# Editing a nanobody against an Intrasporangiaceae N-acetyltransferase domain-containing protein

Target sequence: MPSESQPLVTPIGPDDREWVANILVQEWTSTAVARRGELVEAAGLPGYVARLGGRPVGLVLVDVRDREYEVVAISTTAQRRGIGRALMERCFAEARATACRRVWLVTTNNNIAAIAFYQHVGMDLQALHRHAVRMSRSLKPTIPLRGATGVAIDHELEFELLLPS

Starting nanobody, numbered sequentially rather than by an antibody scheme: QVQLVESGGGLVQPGGSLRLSCAASGIEFSYAAAGWYRQAPGKQRELVARSPPNVSPFYADSVKGRFTISRDNDKSTVYLQMNSLKPEDTAVYYCNIRDILFGNGFSDESWGQGTQVTVSS

Predicted complex (target, then binder):
């Protein structure tokens, strides 16, 4: 029998909300997520939880405006990208079913693993927002100058998946 | 390039104490979240404690009040003080180092090879 079955991906429900907030604080140091020079309060956003054997192992939080489907935050506890792919594919399916024009997101220049991952799941680089983190840092001074690998945190990269009209 | 070396595991009686250490190299430790996970045989790896930079640590409910995570950025070392140990704490304990996220992305993370903790009467 396959012992590593596909994760079960379900919409975030009320019983998930404490766990979602805890993950955001653990991974982003707050429930606010910075993007494009603005803070987004993310803990209450809709999205999905991925579970393996009933245990939550990943989340994705989304914001849909004007048929633009934004992935605001994605996090997994697994080393493999299989959980992240399952979450993103659920987002792509919802965006198609609701006639969104694209799925988009922003990551920072220091996050090399994310840059590779988004391309592997079929997204493409739409824009480089040079020095965008500097503006966000004025709003959230706790954003460090460098990541753990020593790479400066200075730019935002916008990725997208365009959807058929 | 990132290396994590755990130490301090062993065999202890219920109610006893152990202190785990994890020395990191090849990373800007002060910018990283450091943590401890554990895995019992046949079980999934689970979070025990995490110390992000510049915020209060997080603990699993099962260890809150008994375990204390601490860090020494000058020595690039994270510690886990384990008190009032119970048989259900028996597991391999893994050190983990992760980036903190400041945009939408995934944490880069590194793991140690683990240190065995056995609590038996």

All structures and binding effects here are computed, so experiments might tell a different story.

## Trial 1: E109A

E109A, in CDR3, leaves predicted binding essentially unchanged. The glutamate only grazes target A78 and Q79, and alanine makes no lasting contact, so this side chain seems to contribute little. The starting design remains the template, the best design so far and the base for the next edit.

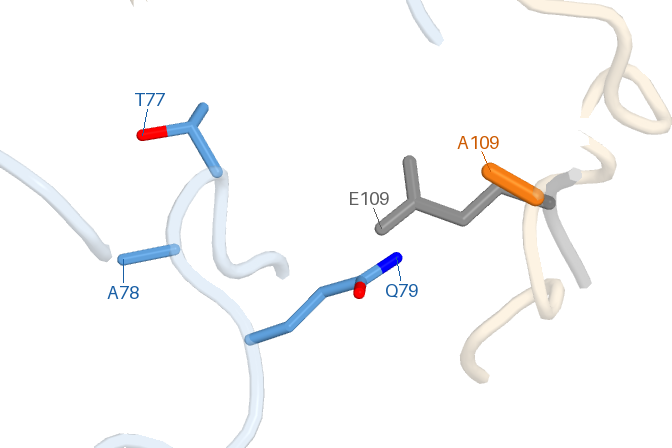
E109A beside target T77, A78 and Q79, with the old side chain gray, the new one orange and target residues blue. These views use one predicted model apiece and draw its polar contacts as dashes; some don't hold up in repeat predictions, and the text doesn't count them.

## Trial 2: A32T

With A32T in CDR1, the design scores about level with the template, which stays. Alanine and threonine both just brush target A148, and the added hydroxyl finds no partner on the target.

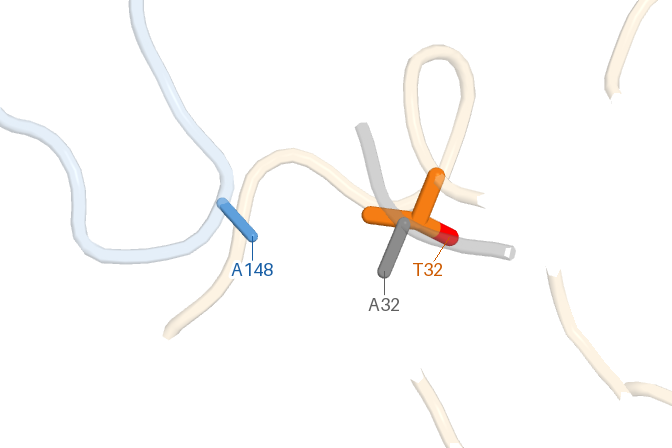
A32T next to target A148.

## Trial 3: I100V

The CDR3 edit I100V makes no appreciable difference to predicted binding. Isoleucine lies against target W28 and T29, while the shorter valine keeps only T29. That lost packing appears dispensable, but nothing is gained and the edit is dropped.

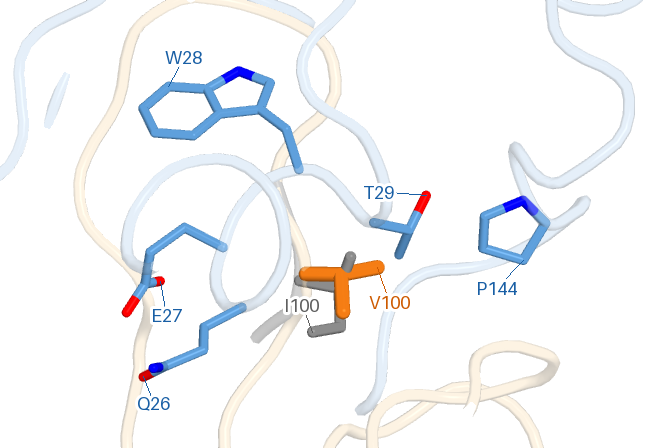
I100V with target E27, W28, T29 and P144.

## Trial 4: D99E

D99E, also in CDR3, is predicted to strengthen binding. Aspartate rests against target A148 and hydrogen-bonds to its backbone. Glutamate keeps the packing and forms a hydrogen bond to target N110. The charge is the same, so the likely advantage is reach: an extra methylene carries the carboxylate to another polar partner. This design becomes the template.

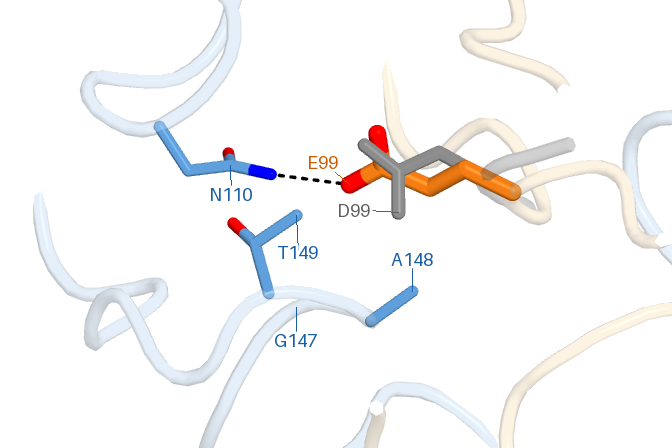
D99E among target N110, G147, A148 and T149.

## Trial 5: F58W/F102I

The modelled interaction gets stronger with F58W/F102I. In CDR2, F58 spreads across target N22, V25 and Q26, whereas tryptophan concentrates on Q26. In CDR3, isoleucine retains the phenylalanine's contacts with target I143 and I153, trades P144 for T108, and adds a backbone hydrogen bond to target W28.

A compact, branched side chain may let the loop settle better in this largely hydrophobic patch. The binder's framework also joins in, with Q44 against target R55 and L47 against target Q26. Neither edit can be credited separately, and both enter the template.

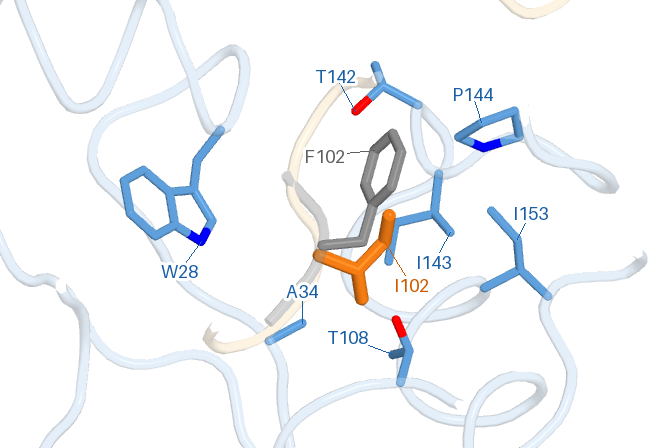
F102I with target W28, T108, I143, P144 and I153.

## Trial 6: E99I/I102W

E99I/I102W scores far below the template and is discarded. Isoleucine at 99 still touches target A148 but lacks the hydrogen bond that glutamate makes to its backbone in the template. W102 keeps target I143 and I153 and reaches W28 and K140, yet the nanobody shifts, and binder E28 loses its backbone pairing with target A148. The missing carboxylate, the bulky indole or both could be responsible.

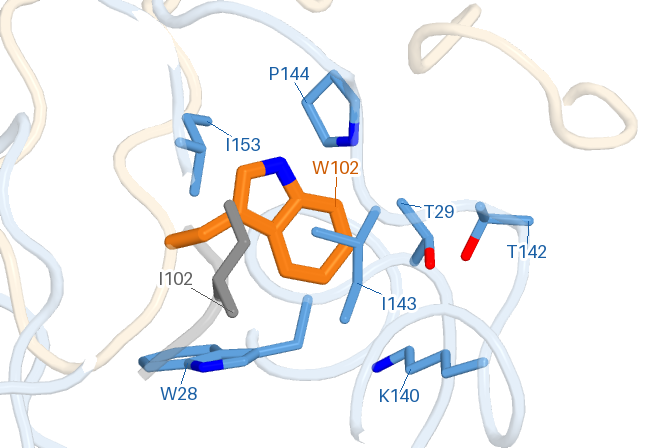
I102W with target W28, K140, I143 and I153.

## Trial 7: P52L/F106Y

Predicted binding is reduced by P52L/F106Y. In CDR2, proline sits against target T29, which leucine only skims. In CDR3, tyrosine keeps the ring's contact with helical target residues A114 and F117 and adds A113, but the backbone hydrogen bond to target N111 goes. Nearby, binder N104 loses some of its bonds to the target backbone. Either the loss of proline's rigidity or a hydroxyl in a nonpolar site might explain the cost. The template stays.

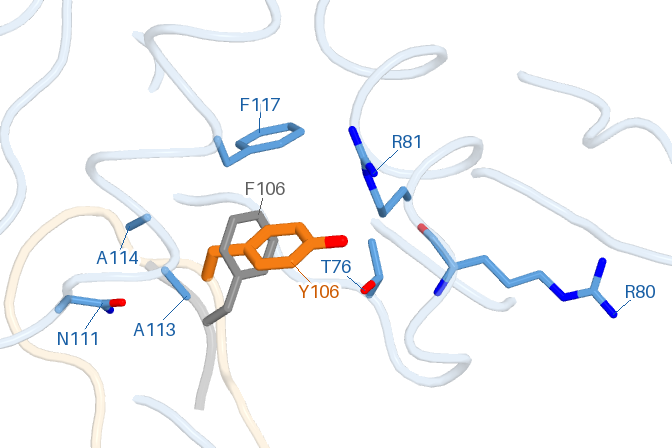
F106Y near target N111, A113, A114 and F117.

## Trial 8: V55L/I102F

V55L/I102F is predicted to weaken binding sharply and is not kept. Leucine at CDR2 position 55 touches target T29 and T142, just as valine does. Phenylalanine at 102 retains target I143 and picks up T29 and P144, but gives up T108, I153 and the backbone hydrogen bond to W28. The contacts cast more suspicion on 102, although the paired edit cannot prove it.

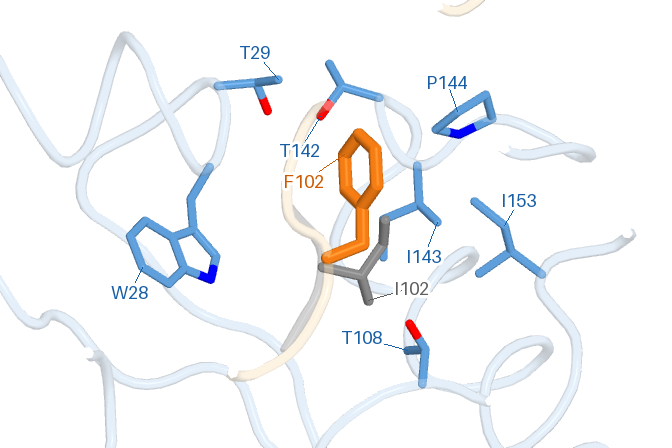
I102F amid target W28, T29, T108, I143, P144 and I153.

## Trial 9: I27L/N104S

Predicted binding is about unchanged with I27L/N104S. In CDR1, leucine firms up a marginal contact with target A148. In CDR3, asparagine hydrogen-bonds to the backbone of the target strands at V71, V72, I74 and V106. Serine keeps the side-chain bond to V71 and the main-chain bonds to V106 and T107, and its backbone also engages target Y118. A smaller polar residue seems adequate, unless L27 is masking a loss. The template is retained.

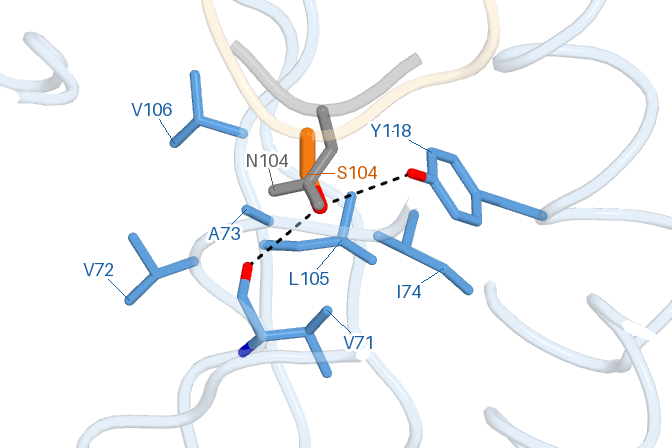
N104S against target V71, V72, I74, L105, V106 and Y118.

## Trial 10: R98E

R98E, in CDR3, is predicted to impair binding. Arginine forms a salt bridge with E27 on a target helix, while glutamate makes no stable target contact. Binder S107 also loses its hydrogen bond to that residue. The charge reversal removes an attraction and probably adds repulsion, so R98 stays.

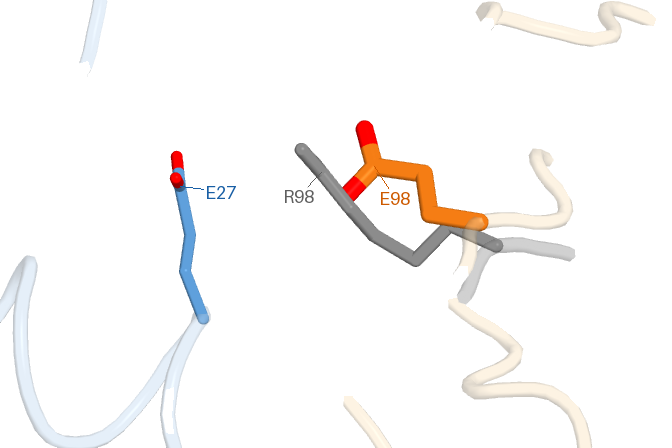
R98E and target E27.

## Trial 11: E99Y

The modelled interaction gets much weaker with E99Y. Tyrosine touches more of the target loop, adding P144 and R146 to G147 and A148, but loses the hydrogen bond to the A148 backbone. As in trial 6, the nanobody shifts and binder E28 no longer pairs with A148. This single edit suggests that glutamate helps position the binder in a way that a broad ring cannot. The template keeps E99.

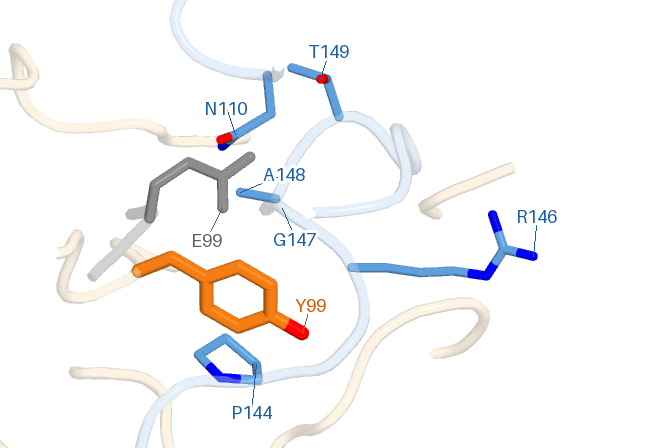
E99Y along target P144, R146, G147 and A148.

## Trial 12: I100M/G103N

Predicted binding is improved by I100M/G103N, both in CDR3. Methionine stays against target T29 and exchanges P144 for E27. Asparagine preserves the glycine's backbone hydrogen bond to target W28 and adds packing with target V106. Binder E99 regains its bond to target N110, while the bonds around binder N104 rearrange.

The flexible methionine may fit the surface better, or the asparagine may fill space that glycine leaves empty. Their shares cannot be separated, and both are carried into the new template.

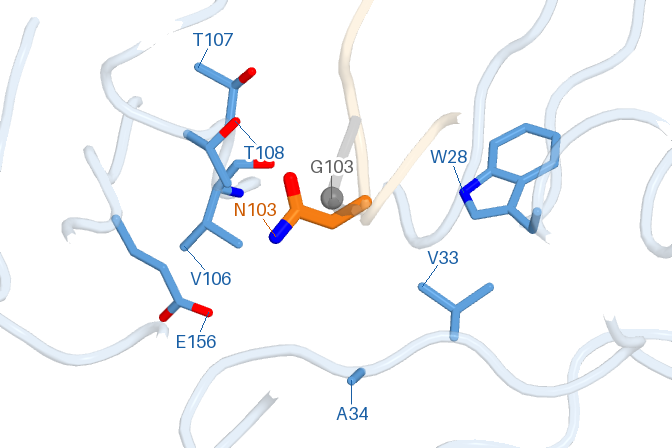
G103N beside target W28, V106, T107 and T108.

## Trial 13: W58F/I102F

W58F/I102F, which restores both starting phenylalanines, scores well below the template. Position 58 contacts target Q26 with either ring. F102 keeps target I143 and I153 but again swaps T108 for P144, and both it and binder N103 lose their backbone hydrogen bonds to target W28.

A salt bridge gained between binder R50 and target E27 does not compensate. Together with trials 5 and 8, this points toward isoleucine at 102, though that position never changes alone. The template is unaltered.

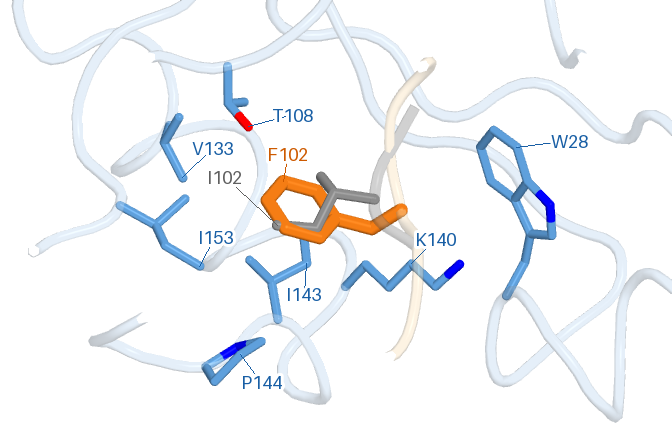
I102F with target W28, T108, I143, P144 and I153.

## Trial 14: E99V/G105T

The CDR3 pair E99V/G105T is predicted to impair binding severely and is set aside. In the template, E99 hydrogen-bonds to target N110 and the A148 backbone, and G105 lies lightly against target I74, T107, N111 and A114. The variant cannot be placed reliably on the target, so its contacts offer no explanation. Valine cannot make the glutamate's side-chain bonds and threonine might strain the loop, but both ideas are conjecture.

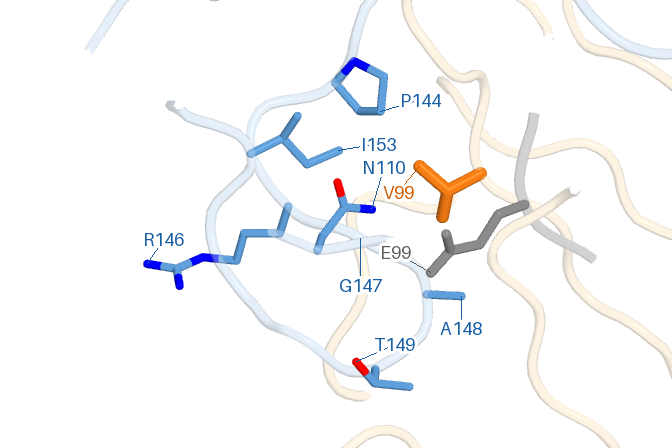
E99V with target N110, G147 and A148.

## Trial 15: N104Y

With N104Y, predicted binding is greatly reduced. The template's asparagine bonds to the target backbone at V71, A73 and V106 and nestles against L105 and Y118. Tyrosine loses those bonds and makes only glancing contact with target W28, T107, N111 and Y118. Its neighbors suffer too: binder N103 leaves target V106, and binder F106 leaves target A114. Since serine appears tolerated, the likely problem is a ring too large for the site. N104 stays.

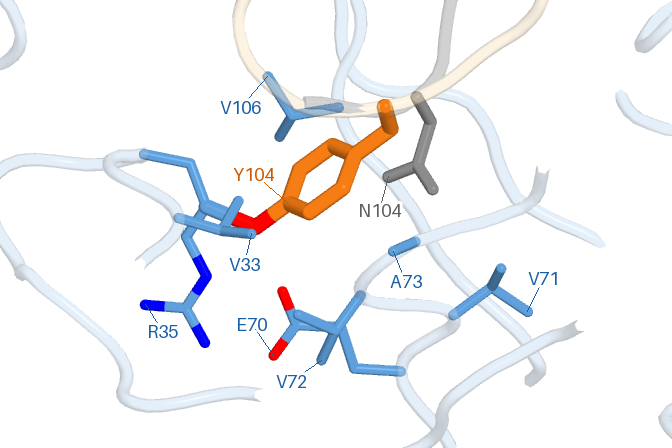
N104Y near target V71, V72, A73 and V106.

## Trial 16: V55H

V55H leaves the modelled interaction about as strong as before. Histidine meets the same target residues as valine, T29 and T142, suggesting that this CDR2 position can take a larger, more polar side chain without benefiting from it. The edit is not adopted.

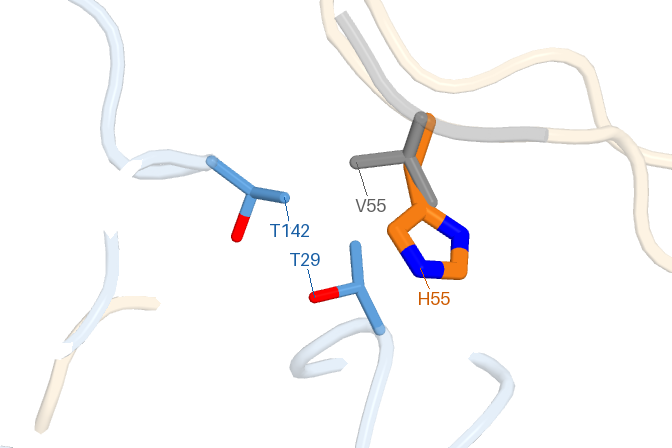
V55H beside target T29 and T142.

## The final design

The best design is the template from trial 12. It carries F58W/D99E/I100M/F102I/G103N, scores far above the start and has a confidently predicted interface.

Final sequence: QVQLVESGGGLVQPGGSLRLSCAASGIEFSYAAAGWYRQAPGKQRELVARSPPNVSPWYADSVKGRFTISRDNDKSTVYLQMNSLKPEDTAVYYCNIREMLINNGFSDESWGQGTQVTVSS

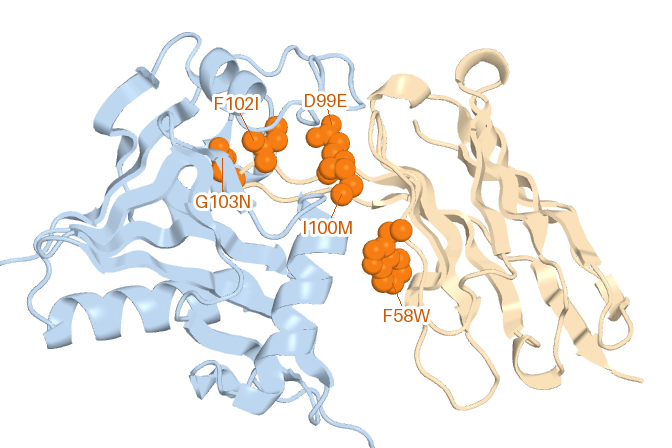
The whole final complex, with the target pale blue, the binder pale orange and the side chains that differ from the start as orange spheres.

## What this target wants from a binder

The predictions favor an interface carried mainly by CDR3. They call for a positive charge at binder 98 to meet target E27, and a glutamate at 99 to reach target N110 and the A148 backbone. Binder L101 lies against target E27 and W28, and a branched aliphatic residue at 102 appears to suit target T108, I143 and I153. Position 104 wants a small polar side chain that can bond to the target's strand backbone, with binder F106 covering target A113, A114 and F117.

Binder M100 and N103 are favored as a pair, as is W58 alongside I102. Positions 32, 55 and 109 tolerate the single edits tried, with no predicted gain.

The clearest things to avoid are a negative charge at 98 and tyrosine at 99 or 104. Paired edits also argue, less directly, against aliphatic residues at 99, aromatics at 102 and the combination P52L/F106Y. In these models, touching more of the target is a poor trade for the polar contacts that hold the loop in place.